# Antibody mutations against a Kitasatospora carrier domain

The target is a carrier domain-containing protein from Kitasatospora phosalacinea.

Target sequence: MPTTTPHEARTRLLAWVEANANAPADSTSPLVGTHAVLDSLALISLTLLIEELRGRAIDPEDYADLDRFSSVDNILRHYFTTDEQSDGAPGARA

Starting Fv, numbered sequentially along each chain: VH: QVQLQESGPGLVAPSQSLSITCTVSGFSLTSYGVNWVRQPPGKGLEWLGMIDYDGDTHYNSALKSRLSISKDNSKSQVFLKMNSLHTDDTARYYCARLNGTTIDYWGQGTTLTVSS VL: DIVLTQSPASLSASVGETVTITCRASGNLDGFVAWYQQKQGKSPQLLVYYANDLADGVPSRFSGSGSGTQYSLKINSLQPEDFGSYYCQHSYDYPYTFGGGTKLEIK

The two are predicted to dock like this:
């Protein structure tokens, strides 16, 4: 699958959230937790969109910490910066 | 251990074509992309283009008509071709790994001189 | 194309000083900015990715910051090995572009 740019990913994620939220939403709007703008079914559908945009499945262990999904900005930070499965920093210095 | 190494002709005449090979080890070209970046003597870095893990390519807008990037996954090699060389194309040419949207490991670079 | 304008183009500083290099973008980058160090005669090396995350092995005296169209690299307690050139780069959209560079000279 072609690699989606962060700009394209942000645009598609925001459009989807805005269309499916129960309140006006932006890239910082809470997607999980007590004040979430998405219900549980919408959140599941959002994870499928994340997988489509990144071209690979979300690691099941990621669901143990929902902070990754807490906003569009956090989704971009955690899923659209590196391809390695661990959250380790890129190794560019010894 | 991630490594990238560029190999090119060193000296080329104007109007001819450049071919540079990037040989990679320590990672698979089916999992990571590769960028090409050049640096004229005493000047800054200029992104030339990339080939992603799935073979999709993107190019510097100003150079797109002269550039072609391809790869052979089984040989762990990425190829840069540039046509219609000018003396302004004199530079050090680097290949560098694309990890998601982050350029992380760089080769040593190879110098190209375009001179009659 | 998104243009990155670095400032200053060059600066001189003494060991132990703190310096800041800035990178201004012609369009929003949403934090998709990396910083590279290039020592004389060497390849660039990644310092910072995603605006403020340090690459593995980078000393904590380096830090990145910024959002939107404005980003900075800060070097605390400058060391002799820090001289060289610094580049910002974005990966928000194609084509990727680099800033024009900042040459850091140690007095």
């Amino acid at each position: 699958m072609p690699t989606t740019t962060p700009h394209e990913a942000r645009t598609r994620l925001l459009a989807w959230v805005e269309a499916n939220a129960n309140a006006p939403a932006d890239s910082t709007s809470p997607l999980v937790g007590t004040h979430a703008v998405l219900d549980s079914l919408a959140l599941i559908s959002l994870t499928l969109l994340i997988e489509e945009l990144r071209g690979r499945a979300i690691d099941p262990e990621d669901y143990a910490d929902l902070d990754r999904f807490s906003s569009v900005d956090n989704i971009l930070r955690h899923y659209f910066t590196t391809d390695e499965q661990s959250d380790g920093a890129p190794g560019a210095r010894a | 251990q991630v490594q990238l190494q560029e190999s090119g002709p060193g000296l080329v005449a104007p109007s001819q074509s450049l071919s540079i090979t990037c040989t990679v080890s320590g990672f698979s070209l089916t999992s990571y992309g590769v960028n090409w970046v050049r640096q004229p003597p005493g000047k800054g870095l200029e992104w030339l283009g990339m080939i992603d893990y799935d073979g999709d390519t993107h190019y510097n807008s100003a150079l797109k008509s002269r550039l072609s990037i391809s790869k052979d996954n089984s040989k762990s090699q990425v190829f840069l071709k540039m046509n219609s060389l000018h003396t302004d194309d004199t530079a050090r040419y680097y290949c560098a790994r694309l990890n998601g949207t982050t350029i992380d490991y760089w080769g040593q670079g190879t110098t190209l001189t375009v001179s009659s | 194309d998104i243009v990155l304008t670095q400032s200053p183009a060059s600066l001189s500083a003494s060991v132990g000083e703190t310096v800041t290099i800035t990178c201004r973008a012609s369009g929003n980058l949403d934090g998709f900015v990396a910083w590279y160090q290039q020592k004389q005669g060497k390849s660039p090396q990644l310092l910072v990715y995603y605006a403020n995350d340090l690459a593995d092995g980078v000393p904590s005296r380096f830090s990145g910051s910024g959002s939107g169209t404005q980003y900075s690299l800060k070097i605390n307690s400058l060391q002799p090995e820090d001289f060289g050139s610094y580049y910002c780069q974005h990966s928000y959209d194609y084509p990727y572009t680099f800033g024009g560079g900042t040459k850091l000279e140690i007095k």

Every structure and binding effect described here is computed, and none has been measured.

## CDR-L3 and the VL framework

Q: What happens in step 1, with VL Y92->G and VL D93->T in CDR-L3?

A: Predicted affinity decreases sharply. In the starting design, VL Y92 rests against target P6 and H7 and shares a backbone hydrogen bond with H7, which VL D93 also hydrogen-bonds. The variant cannot be placed reliably, perhaps because it gives up both a broad ring and a charged partner for the histidine. The starting design remains the incumbent, the best so far.

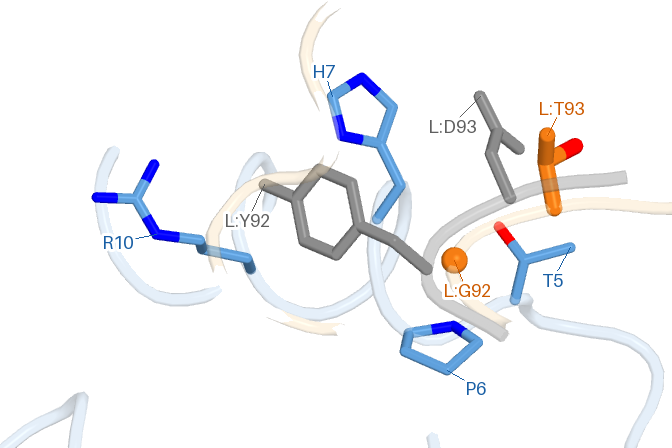
VL Y92->G and VL D93->T beside target P6 and H7, with old side chains gray, new ones orange and target residues blue. Each close-up shows one of several predicted models, with close polar atoms joined by dashes; some don't hold up in repeat predictions, and the text doesn't count them.

Q: How does step 2 fare, with VH Y105->P in CDR-H3 and VL Y49->Q in the framework?

A: The pair is expected to reduce affinity and is dropped. VH Y105 lay against target G91 and A92, but proline makes no lasting contact. VL Q49 keeps the tyrosine's contact with target T82 but not P90. As the pose shifts, VL L46 and VL D56 also release P90, suggesting a looser hold on the target's tail.

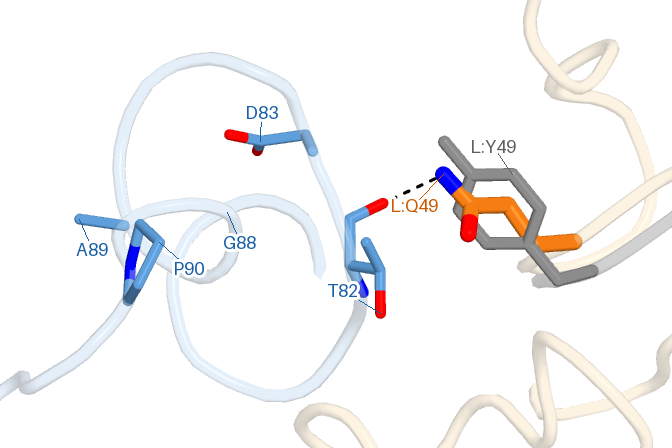
VL Y49->Q near target T82 and P90.

Q: Step 3 combines VH D54->N in CDR-H2 with VL Y92->W. What follows?

A: Predicted affinity increases, and both mutations enter the incumbent. VL W92 preserves the contacts with target P6 and H7, and its larger ring also reaches R10. VH N54 hydrogen-bonds to the backbone of target M1, which the aspartate only brushed. Either mutation could account for the gain.

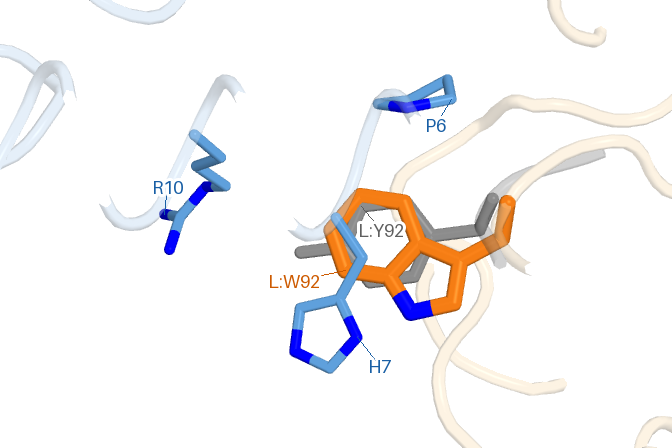
VL Y92->W with target P6, H7 and R10.

## CDR-H3 and the VL loops

Q: What comes of step 4, VH G26->N in CDR-H1 with VH T102->M in CDR-H3?

A: The variant is less likely to bind, by the model, so the incumbent stays. VH position 26 has no stable target contact either way. VH T102 hydrogen-bonded to the backbone of target T81, whereas methionine merely leans on T81 and P90. An exposed backbone plausibly prefers a small polar partner.

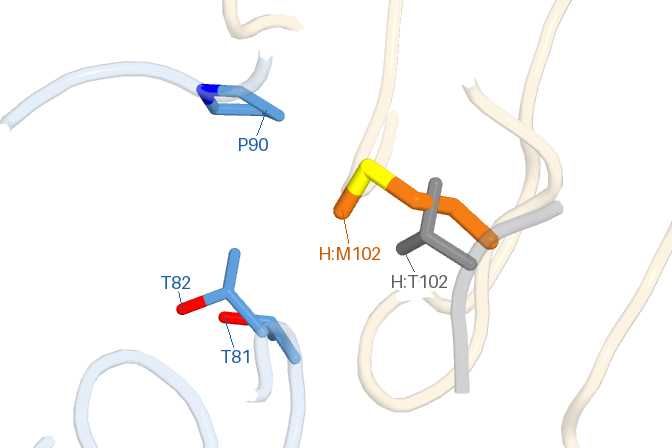
VH T102->M near target T81, T82 and P90.

Q: And step 5, with VH F27->Y, VL F32->E and VL A55->P?

A: These are predicted to destabilize the complex severely and are discarded. VH F27 touched target D87, and VL A55 grazed P90 and G91. VL F32, in CDR-L1, covered target P6, F80 and T81, a largely nonpolar patch where burying glutamate would be costly. That is a likely culprit, but no dependable pose emerges to check it against.

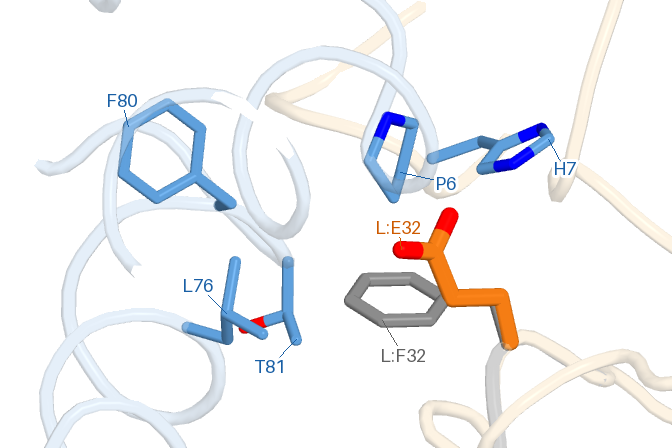
VL F32->E, laid onto the incumbent's pose, near target P6, L76, F80 and T81.

Q: Step 6 pairs VH G26->P with VH G100->K in CDR-H3. What is the effect?

A: Predicted affinity decreases, and neither is kept. VH position 26 still makes no steady contact. Where glycine hardly touched, VH K100 lies along target Y79 and T81 to D83, hydrogen-bonds to the T82 backbone and forms a salt bridge with D83. However, it brings positive charge near target R54, and VH S31 loses its bond to R56. Repulsion may outweigh the gains, or proline may strain CDR-H1.

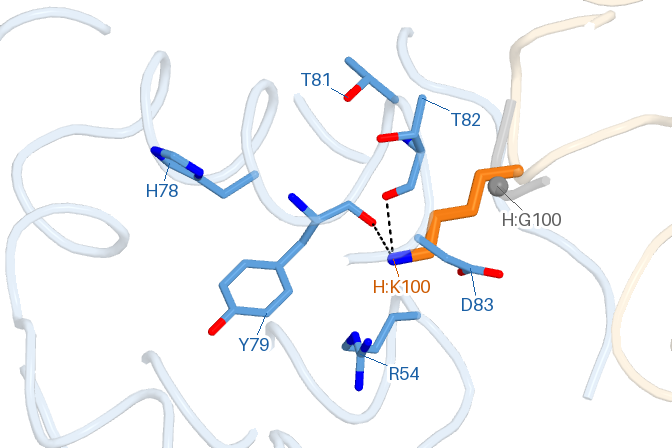
VH G100->K among target R54, Y79 and D83.

Q: What about step 7, with VH N99->T, VL D53->K and VL W92->Y?

A: The trio is expected to reduce affinity greatly and is rejected. VH N99 sat against target T82 and hydrogen-bonded to the D83 backbone, but the shorter threonine scarcely reaches the target. In CDR-L2, VL K53 turns a salt bridge with target R77 into a meeting of like charges. VL Y92 gives up target R10, and the pose moves. Each loss could contribute.

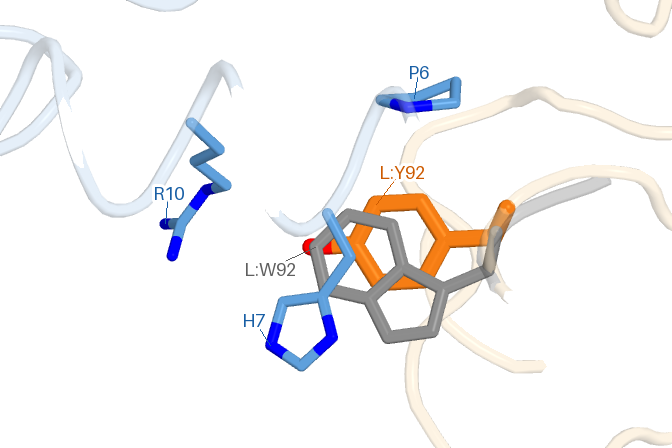
VL W92->Y beside target P6, H7 and R10.

## The target's tail and the VH loops

Q: How do VL Y49->L and VL D56->N perform in step 8?

A: They are predicted to stabilize the complex and join the incumbent. VL Y49 touched target T82, P90 and A92, while leucine retains only A92. The backbone bond from VL position 56 moves from target P90 to A92. Meanwhile, VH S31 and VH Y32 meet target Q85, and VH N99 bonds to E84. The flexible tail may settle better around the smaller side chain, though neither mutation is tested alone.

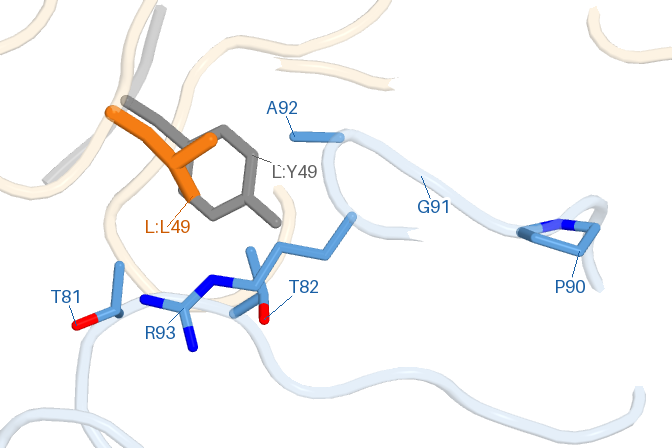
VL Y49->L near target T82, P90 and A92.

Q: Step 9 brings VH Y32->H in CDR-H1 and VH N54->D. Where does that lead?

A: Predicted affinity decreases, leaving the incumbent unchanged. VH Y32 lay against target Q85 and bonded to its backbone, whereas histidine only skims D83. VH position 54 now just brushes the target's N-terminus with either residue. The pose shifts and VH Y53 loses target R54 and R56, so the cost may be spread across both loops.

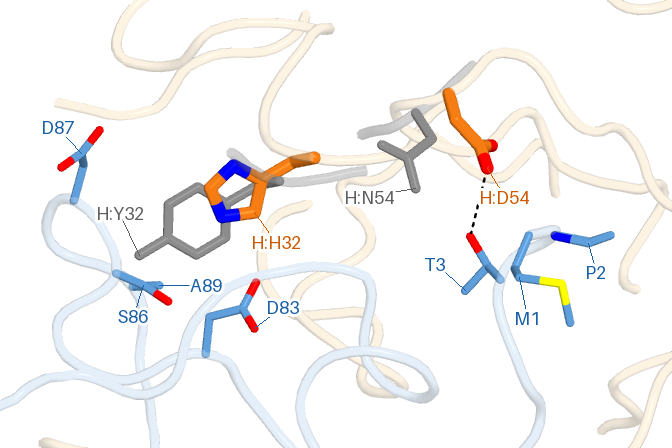
VH Y32->H and VH N54->D, with target M1, T3 and D83.

Q: What do VH N99->L and VL W92->D do in step 10?

A: The result is far less likely to bind, by the model, and is set aside. No trustworthy pose is found. Leucine cannot supply the side-chain hydrogen bonds VH N99 made to target D83 and E84, and aspartate lacks the ring that VL W92 spread over target P6, H7 and R10.

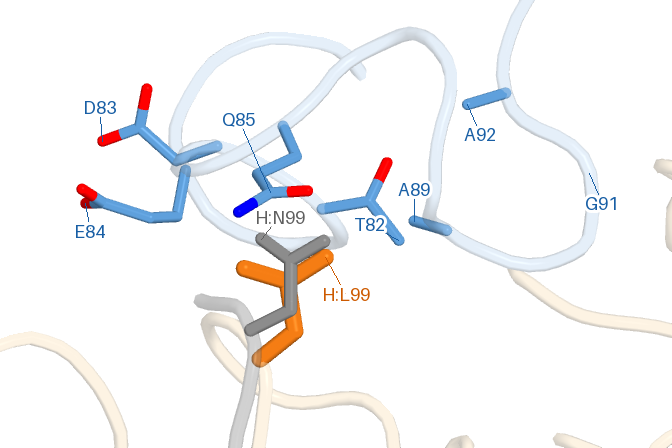
VH N99->L near target T82, D83 and E84.

Q: In step 11, what is the result of VH Y32->M with VL L49->I?

A: Predicted affinity is about the same, and the incumbent stays. VH M32 trades target Q85 for E84, while VL I49 leaves A92 and only grazes T82. In the shifted pose, VH R97 gains a salt bridge with target E84. The tail seems able to exchange one set of contacts for another.

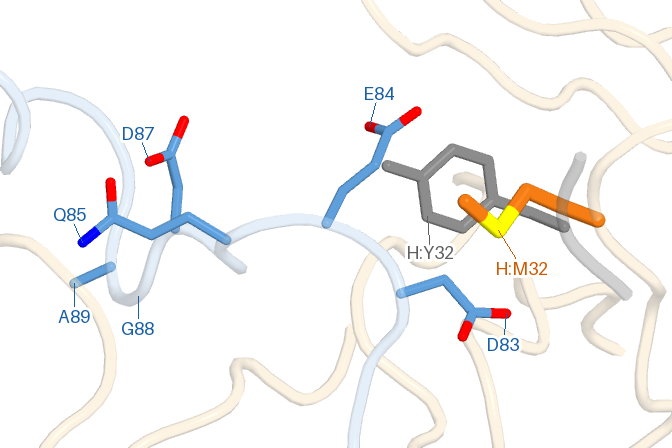
VH Y32->M near target E84 and Q85.

Q: How does step 12 turn out, with VH N54->S and VH N99->L?

A: The pair is predicted to destabilize the complex markedly and is not kept. VH S54 gains a hydrogen bond to the target M1 backbone. VH L99 still touches target T82 but loses the bonds to D83 and E84, and VH Y32 loses its bond to Q85. Since serine adds a contact, leucine is the likelier cause.

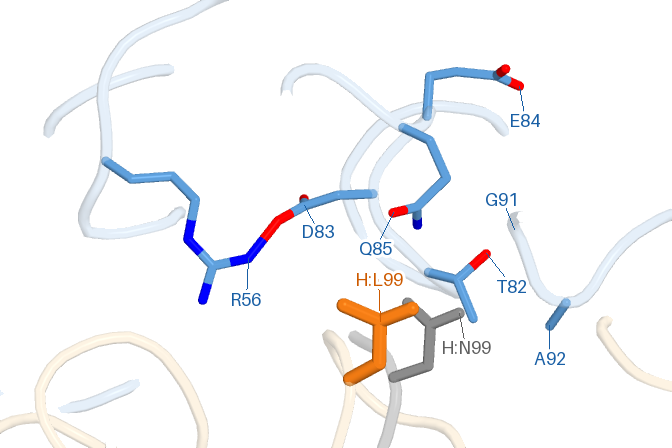
VH N99->L beside target T82, D83, E84 and Q85.

## CDR-H3 and its surroundings

Q: What happens in step 13, with VH Y53->F, VH G100->N and VL G31->S?

A: These are expected to enhance affinity, and all pass into the incumbent. Unlike the barely engaged glycine, VH N100 runs along target F80 to D83, hydrogen-bonding to D83 and the Y79 backbone. It fills this space without lysine's charge near target R54, which may explain the gain, though the mutations are not separated. VH F53 stays against target R56 but loses the hydroxyl's bond to the R54 backbone. VL position 31 has no stable contact before or after.

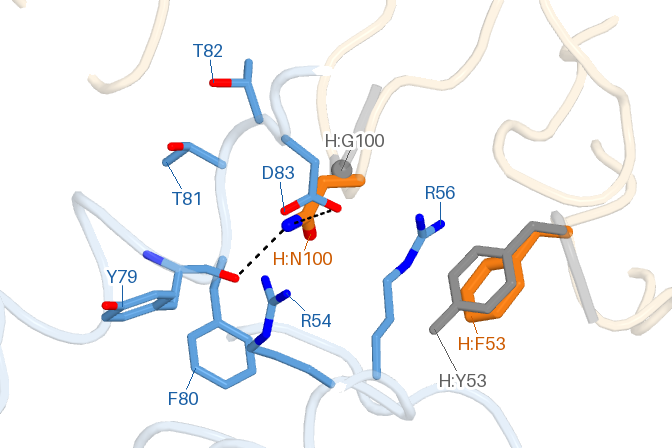
VH G100->N and VH Y53->F, with target R54, R56, Y79 and D83.

Q: Step 14 tries VH F27->W and VH Y105->A. What changes?

A: Predicted affinity barely moves, so the incumbent is retained. Neither ring at VH position 27 holds the target steadily. Alanine gives up the contact between VH Y105 and target P90, suggesting that it is dispensable here.

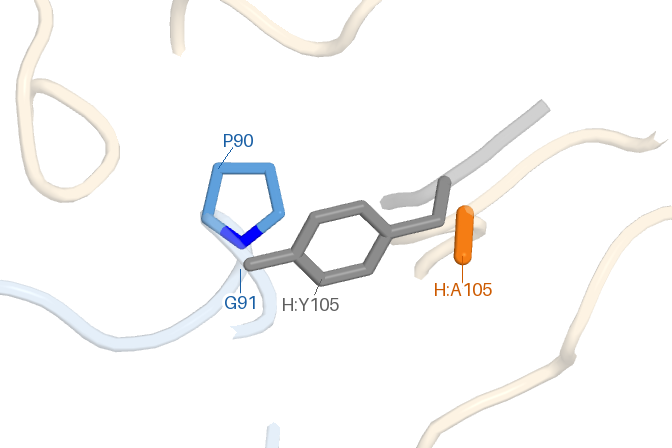
VH Y105->A near target P90 and G91.

Q: And VH N99->F with VL L54->D, in step 15?

A: Predicted affinity decreases steeply, and both are rejected. VH F99 rests on target T82 and D83 without asparagine's backbone hydrogen bond. Its neighbours suffer too: VH N100 releases target D83, and VH T101 loses its backbone bond to T81. In CDR-L2, VL D54 loses leucine's backbone bond to target A94. Disruption of the polar CDR-H3 network is a plausible cause.

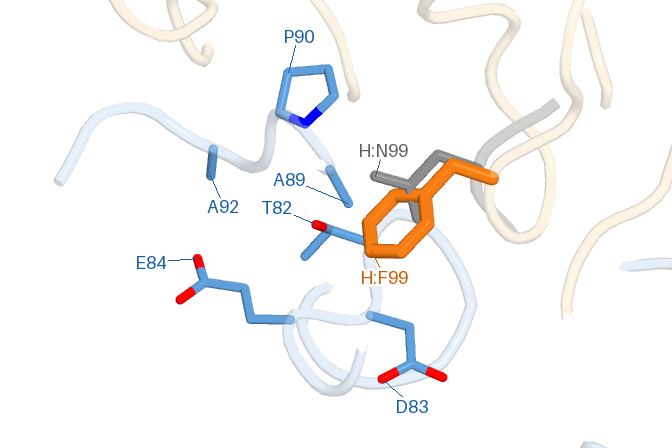
VH N99->F near target T82 and D83.

## What this target wants

The best design is the incumbent from step 13, which is far more likely to bind than the start, by the model. It carries VH Y53->F, D54->N and G100->N, with VL G31->S, Y49->L, D56->N and Y92->W.

Final Fv: VH: QVQLQESGPGLVAPSQSLSITCTVSGFSLTSYGVNWVRQPPGKGLEWLGMIDFNGDTHYNSALKSRLSISKDNSKSQVFLKMNSLHTDDTARYYCARLNNTTIDYWGQGTTLTVSS VL: DIVLTQSPASLSASVGETVTITCRASGNLDSFVAWYQQKQGKSPQLLVLYANDLANGVPSRFSGSGSGTQYSLKINSLQPEDFGSYYCQHSWDYPYTFGGGTKLEIK

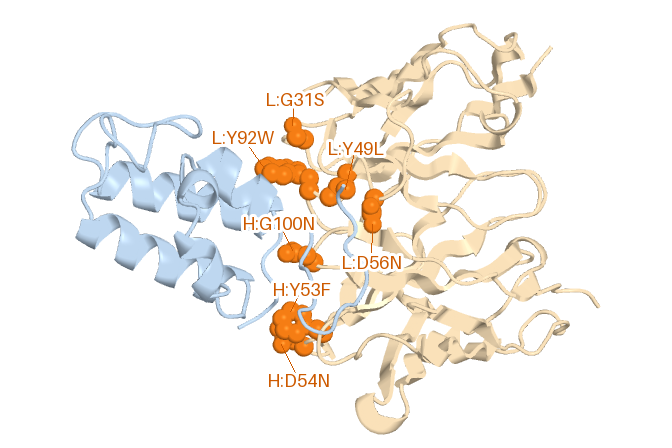
The final complex, with the target pale blue, the binder pale orange and side chains that differ from the start as orange spheres.

The predictions favor small, neutral hydrogen-bonding residues in CDR-H3, where VH N99, N100, T101 and T102 follow target Y79 to D83. They favor aromatic rings at VL 32, over target P6, L76 and F80, and at VL 92, where tryptophan spans P6, H7 and R10. Aspartates at VL 30 and VL 53 complement target R10 and R77. Contacts with the far end of the tail are more negotiable, with leucine or isoleucine accommodated at VL 49.

Above all, the predictions argue against replacing VH N99, since every variant that did so fared far worse. They also disfavor removing the rings at VL 32 and VL 92, or placing lysine near the target's arginines. Because mutations always came in groups, these preferences for individual positions remain inferences.